# A minibinder against a DUF2493 protein from Planctomycetales

The target was a DUF2493 domain-containing protein from Planctomycetales, possibly represented here by a single domain.

Target sequence: MKVLVCGSRGWTRKDLIFDQLQLLEGEVIVIHGAARGADTHAGEVAEELNFDVFACPADWKRYGRAAGIIRNRQMLDDYQPELVLAFVRNWGRSPGSRHTVDLALQRGLDVRVFDEAGPLEVEL

The site was largely helical. Target residues Tyr63, Ala66, Ile69 and Ile70 offered a nonpolar surface, accompanied by Arg62, Arg65 and Arg73, while another stretch contributed Pro95, Arg98, His99 and Asp102. A 65-residue minibinder met this surface mainly through its five strands.

Starting binder: MLELKPEKIEEQLNENTYLEIFKSKDGNLYYAVFDKKEDTVPFIYEDKDGDDQYINVKKKKIKLL

Structure prediction before any mutation:
């Protein structure tokens, strides 16, 4: 099973990421964008759970301000994850995560979004 | 209706997608990733406070100036 994790660069709740990743069964591959916060914590949790990890950094030198949205689309295109988990401090102020979630929902993927208080309901 | 002028030459990302940069009437830069197979376009732009913002716009709602 391939799971994409995204979220806020200020995300600190590793325990919430652990709670979601530990529920996954079988061989798990965690994909993340190599950013601070949710991405870094997802990689750490995946290693603790003995899951495989793919880190996908953005090319800021080449694409500037667009690098994140380009990288986010590439992760979905190249890895075709079955599940997207987003951990955001403020949904309204999380442009990268909102883009990834919108694209995943448009593709009919299983998408779950959380803030520090718990699950969020999001729609297209 | 999002009204935009092309600002920089498109950069092809893969067979179906390309990056294009636009300028709005208000002078803000919008970074878009177009996909030939999609009817919406994600845009990233910097608001007046310097924060990145995201909008996902249907292609029919975009007007090139």
């Amino acid at each position: 099973m391939k799971v994409l994790v995204c979220g806020s660069r200020g995300w600190t709740r590793k325990d919430l990421i652990f709670d979601q990743l530990q529920l996954l069964e079988g061989e798990v591959i965690v994909i993340h964008g190599a950013a601070r916060g949710a991405d870094t914590h997802a990689g750490e949790v995946a290693e603790e759970l003995n899951f495989d990890v793919f880190a996908c950094p953005a090319d800021w030198k080449r694409y500037g301000r667009a690098a994140g949205i380009i990288r986010n689309r590439q992760m979905l295109d190249d890895y075709q994850p079955e599940l997207v988990l987003a951990f955001v401090r403020n949904w309204g102020r999380s442009p990268g995560s909102r883009h990834t979630v919108d694209l995943a929902l448009q593709r009919g993927l299983d998408v779950r979004v959380f803030d520090e208080a718990g699950p969020l309901e999001v729609e297209l | 209706m999002l009204e935009l002028k092309p600002e920089k030459i498109e950069e092809q990302l893969n067979e179906n997608t390309y990056l294009e940069i636009f300028k709005s009437k208000d002078g803000n830069l919008y970074y878009a990733v177009f996909d030939k197979k999609e009817d919406t376009v994600p845009f990233i732009y910097e608001d007046k406070d310097g924060d990145d913002q995201y909008i996902n716009v249907k292609k029919k709602k975009i007007k090139l100036l």

The structures and binding outcomes described here were all computed, and none was measured experimentally. Each variant was built from and compared with the baseline, meaning the best design up to that point. All substitutions were in the binder.

## Strands 1 and 2 near target Tyr63

E10R was predicted to bind better and became the baseline. Neither glutamate nor arginine at this strand 1 position made a lasting contact with the target, so the contacts did not explain the gain.

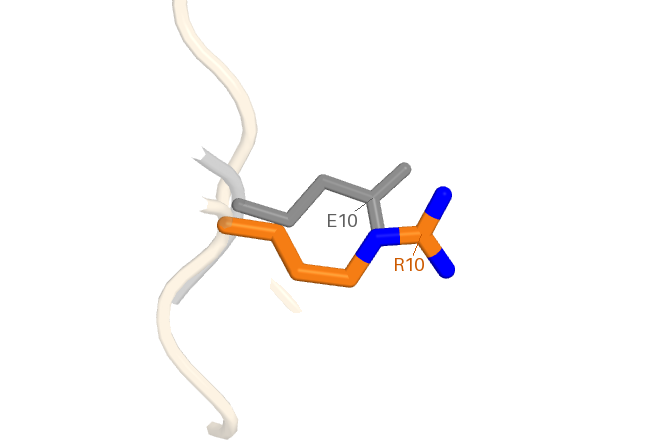
E10R, with the old side chain gray and the new one orange; target residues, blue in close-ups, are too distant to appear here. Dashes in these pictures mark polar contacts in a single prediction; the text follows the consensus of the predictions, so the two can differ.

With L13W, predicted binding was far worse. Leu13 on strand 1 had rested against target Tyr63 and Ile70, whereas the variant could not be placed reliably on the target. The indole ring was probably too bulky for that space.

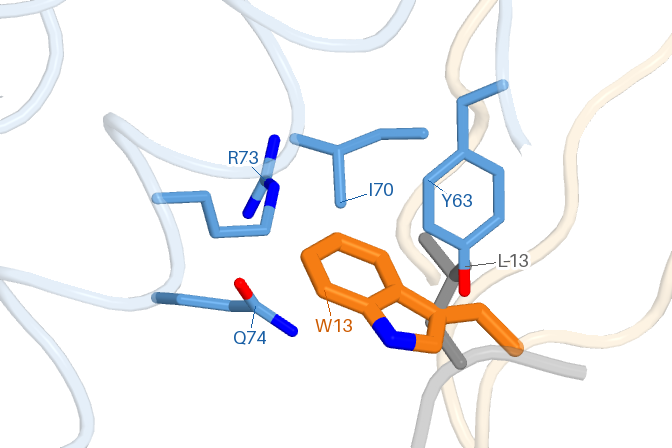
L13W beside target Tyr63, Ile70, Arg73 and Gln74.

E11L/L13R was also predicted to bind far worse. On strand 1, Glu11 had formed a salt bridge with target Arg62 and, like Leu13, touched target Tyr63. No dependable binding geometry emerged. Losing the bridge or bringing a charge to a nonpolar patch could each have been responsible.

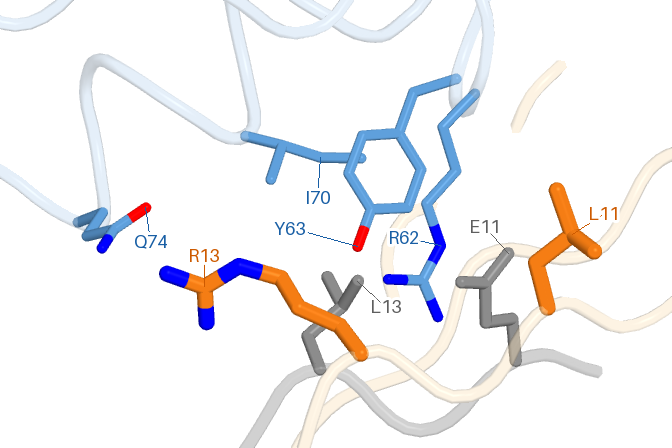
E11L/L13R with target Arg62, Tyr63, Ile70 and Gln74.

Shortening a strand 2 side chain through L19V made predicted binding worse. Both leucine and valine contacted target Ile70, but the smaller valine may have filled the space less well.

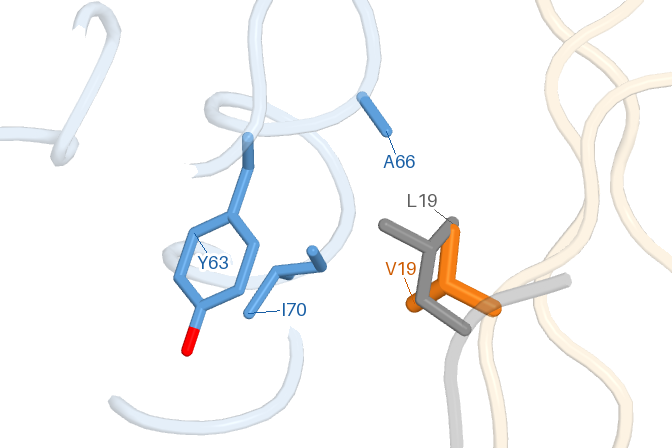
L19V near target Tyr63, Ala66 and Ile70.

E11M was predicted to bind worse. Methionine kept the contact with target Tyr63 but lost the salt bridge to target Arg62. Binder Leu19 gained a contact with target Ala66 without making up the difference, which suggested that the charge pair mattered.

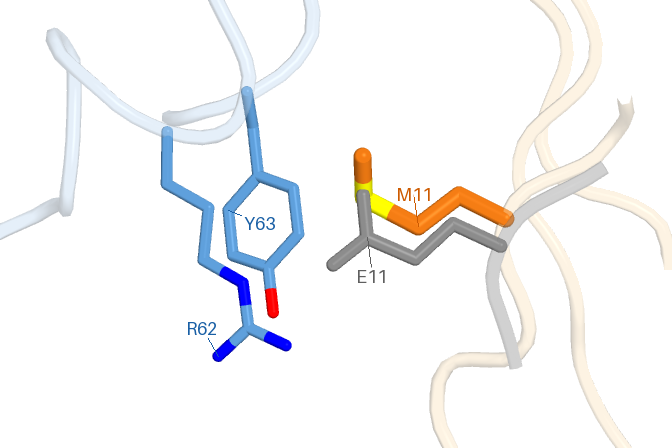
E11M next to target Arg62 and Tyr63.

## The charged groups of target Arg65, Arg73 and Asp77

For D35M/E38R, the prediction was far worse binding. Asp35 on strand 3 and Glu38 in the following loop had both paired with target Arg73, and Glu38 also with target Arg107. The variant had no reliable placement, plausibly because it removed both acids and set a positive charge among arginines.

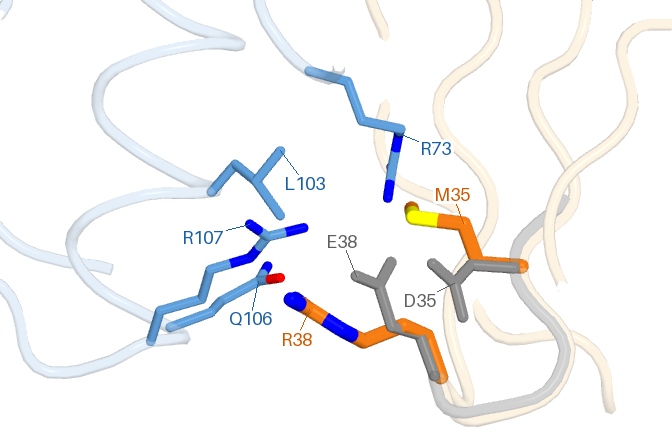
D35M/E38R laid onto the earlier design's pose, with target Arg73, Leu103, Gln106 and Arg107.

Y31D/D52I was predicted to bind better, and both substitutions joined E10R in the baseline. On strand 3, Asp31 preserved the tyrosine's contacts with target Arg65 and Ala66 and added a salt bridge to Arg65. On strand 5, Ile52 lay against that arginine where Asp52 had bridged to it, and binder Glu46 lost its bridge as well. Arginine has a charged tip on a hydrocarbon stem, so an acid with a nonpolar partner may have suited it, although neither substitution was tested alone.

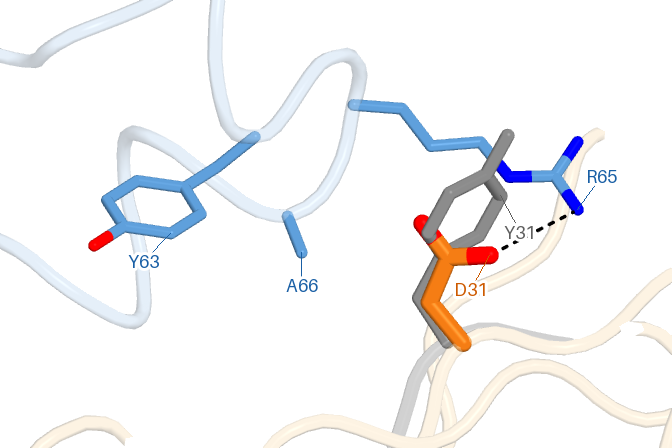
Y31D with target Tyr63, Arg65 and Ala66.

N14D, on strand 1, gave worse predicted binding. Asn14 had only grazed target Asp77, and aspartate put a like charge close to it, probably causing repulsion. Binder Glu38 also lost its bridge to target Arg73.

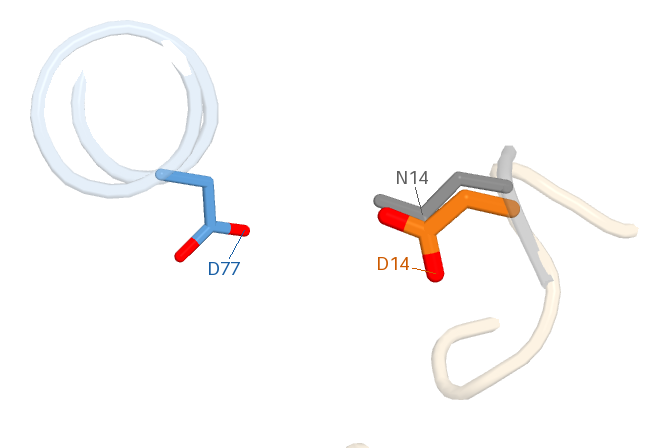
N14D near target Asp77.

## Strands 3 to 5 around target Ile69 and His99

The strand 4 variant P42L/I44L was predicted to bind far worse. Pro42 had sat against target His99, and Ile44 against target Arg65 and Ile69; the variant yielded no trustworthy complex. Both positions stayed nonpolar, which pointed to side-chain shape or backbone geometry as the likely cause.

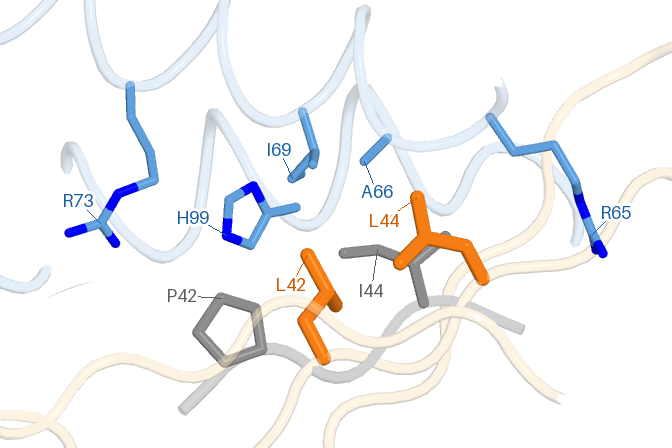
P42L/I44L with target Arg65, Ala66, Ile69, Arg73 and His99.

D35W/Y54I likewise made predicted binding far worse. Asp35 had bridged to target Arg73, while Tyr54 on strand 5 had touched target Ile69, Pro95, Arg98 and His99 and hydrogen-bonded to Asp102. The variant's placement was uncertain. Tryptophan lacks the charge and isoleucine the ring and hydroxyl, so either loss might have counted.

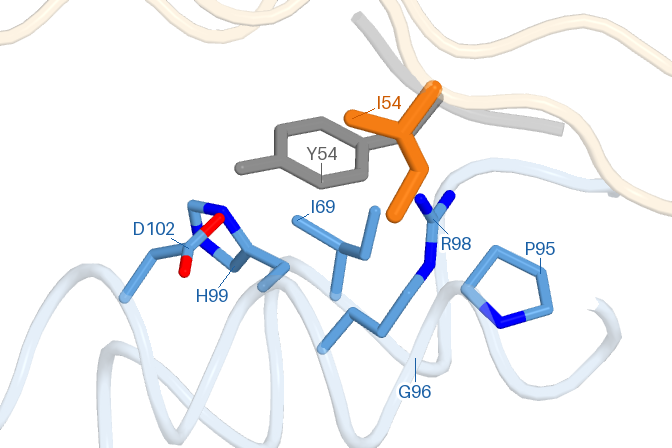
Y54I laid onto the earlier design's pose, with target Ile69, Pro95, Arg98, His99 and Asp102.

E11Q/I44W was predicted to bind far worse. Gln11 still touched target Tyr63 but made no salt bridge to Arg62. Trp44 kept target Ile69 and exchanged Arg65 for His99. Binder Ile52 and Tyr54 lost touch with target Arg65 and Ile69, respectively. The missing charge and disruption by the large ring may both have contributed.

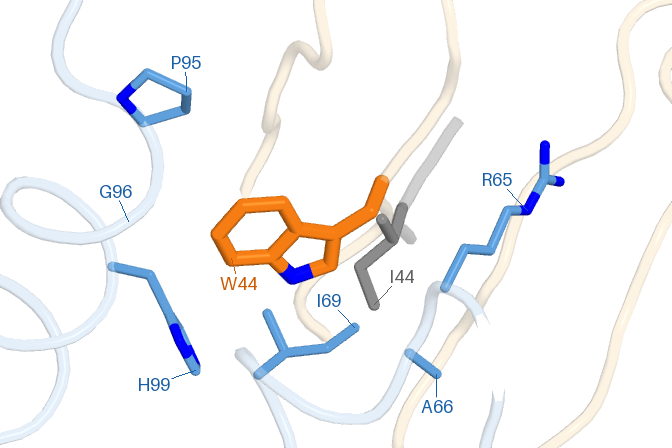
I44W among target Arg65, Ala66, Ile69, Pro95 and His99.

## The sheet and the target segment from Arg62 to Ile70

Predicted binding became far worse with L13F/Y30E. Leu13 had fitted against target Tyr63 and Ile70, while Tyr30 on strand 3 had merely brushed target Arg65. No convincing arrangement was found for the variant. Crowding at position 13 would agree with the tryptophan result, though Y30E could have shared the blame.

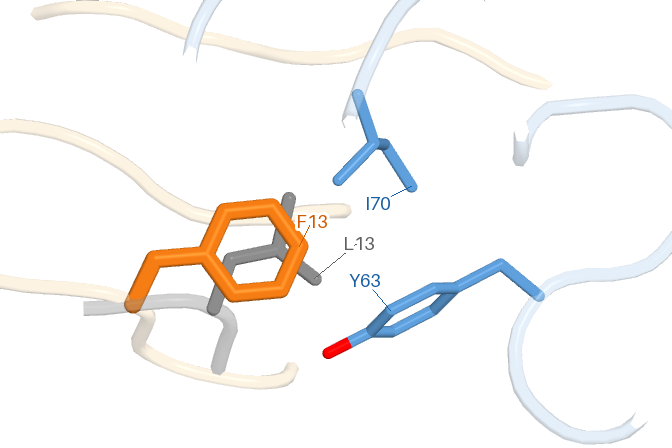
L13F beside target Tyr63 and Ile70.

E11Y/D31L, too, was predicted to bind far worse. It removed the acids that had paired with target Arg62 and Arg65, and the complex could not be modelled with confidence. Uncharged side chains presumably could not replace those attractions.

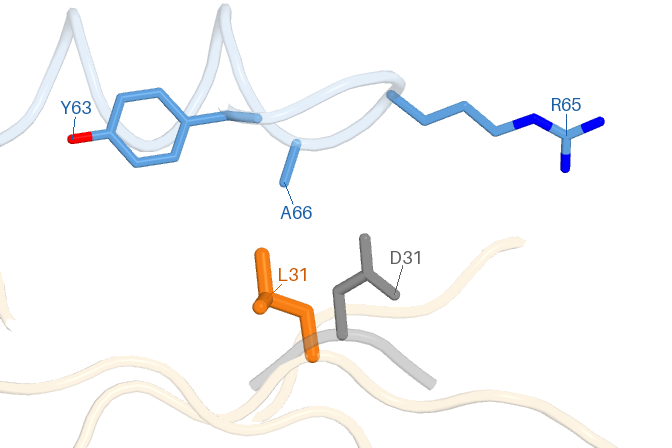
D31L with target Tyr63, Arg65 and Ala66.

L19F/E20M, on strand 2, was predicted to bind better and was carried forward. In the preceding baseline, Leu19 had only skimmed target Tyr63, Ala66 and Ile70; Phe19 packed against them all. Binder Glu11 gained a hydrogen bond to target Tyr63 and binder Val33 reached target Ile70, although binder Asp31 lost target Ala66. Position 20 had no persistent contact before or after, so better filling by the ring was the likelier explanation, but it was not isolated.

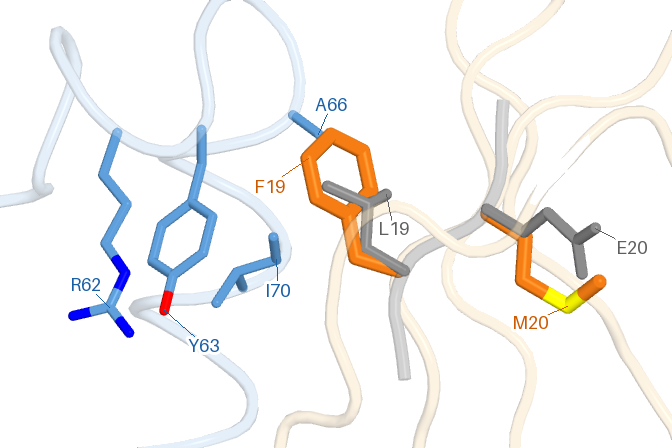
L19F/E20M with target Arg62, Tyr63, Ala66 and Ile70.

Better binding was also predicted for S24D/L29E, which entered the baseline. Position 24 on strand 2 remained without a steady partner, and position 29 on strand 3 kept its backbone hydrogen bond to target Arg65. Elsewhere, binder Thr40 gained a hydrogen bond to target Gln106. Binder Tyr54 added a backbone hydrogen bond to target Arg98 and packing against Asp102, while leaving Ile69. The added negative charge may have complemented this arginine-rich site, though neither new acid formed a salt bridge.

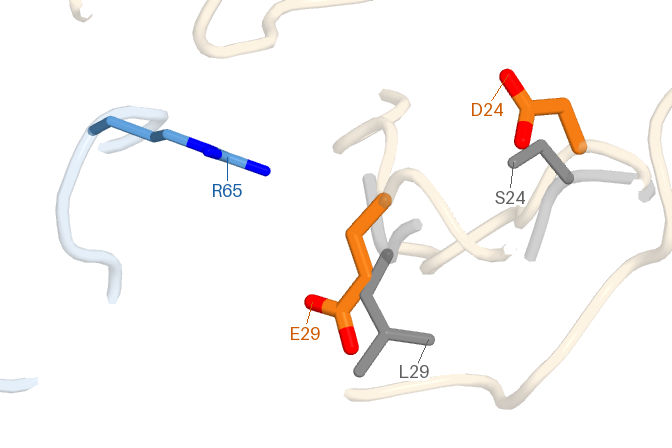
S24D/L29E with target Arg65.

D51E/V57A left predicted binding about the same and was not kept. Neither strand 5 position engaged the target steadily in the baseline or the variant, although binder Tyr54 lost its backbone bond to target Arg98.

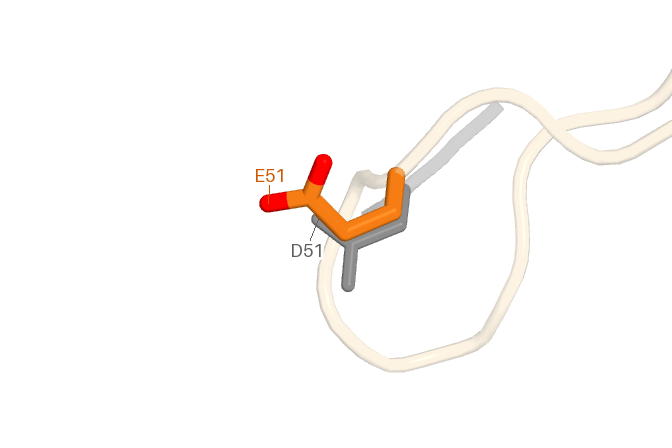
D51E, with no target residue close enough to be drawn.

L13V was predicted to bind far worse. Valine still contacted target Tyr63 and Ile70, but the hydrogen bonds from binder Glu11 and Glu29 disappeared, as did the contact of binder Val33 with target Arg73. New contacts with target Ile69 and Arg107 did not compensate. The shorter side chain may have altered how the sheet was seated.

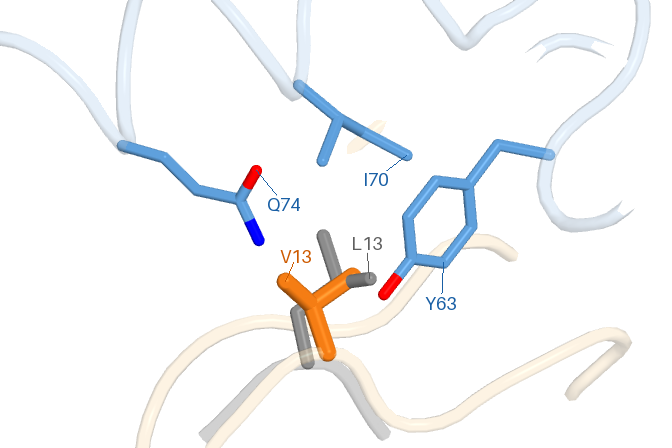
L13V beside target Tyr63, Ile70 and Gln74.

For F19Y/Y45Q, predicted binding was far worse. Tyr19 retained the ring contacts with target Tyr63, Ala66 and Ile70, while position 45 on strand 4 lost a marginal contact with target Arg65. Despite gains elsewhere, binder Glu11 and Glu29 lost their hydrogen bonds, and binder Asp31 its packing against Arg65. A hydroxyl may have been poorly accommodated in the nonpolar patch, but the two substitutions were not separated.

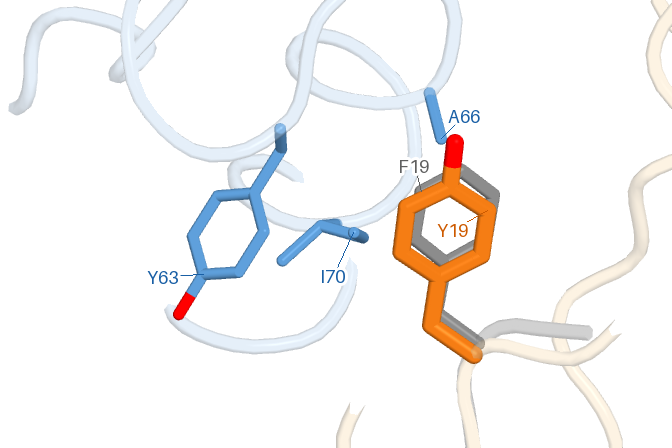
F19Y with target Tyr63, Ala66 and Ile70.

## The interface as a whole

The best design combined E10R/L19F/E20M/S24D/L29E/Y31D/D52I. It was predicted to bind far better than the starting binder, with a confidently modelled interface.

Final binder: MLELKPEKIREQLNENTYFMIFKDKDGNEYDAVFDKKEDTVPFIYEDKDGDIQYINVKKKKIKLL

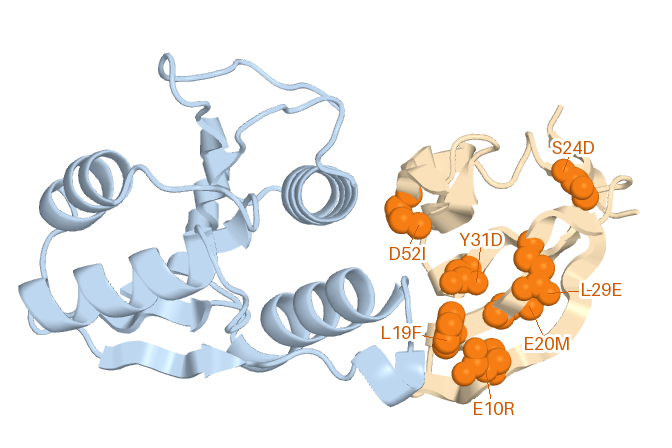
The whole final complex, with the target pale blue, the binder pale orange and side chains that differ from the start as orange spheres.

The predictions favored closely fitted nonpolar side chains over target Tyr63, Ala66 and Ile70: leucine at binder position 13 and phenylalanine at 19, the latter introduced with Met20. They also favored acids facing the target's arginines, with binder Glu11 at Arg62, Asp31 alongside nonpolar Ile52 at Arg65, and Asp35 and Glu38 at Arg73. Binder Val33, Pro42 and Ile44 supplied further packing, and Tyr54 offered both a ring and hydrogen bonds, though support for these roles came only from modelled contacts or paired substitutions.

The predictions argued against enlarging or shortening binder Leu13, shrinking position 19, removing the acids named above, or placing an acid beside target Asp77. Paired substitutions also cast doubt on tyrosine at 19 and tryptophan at 44.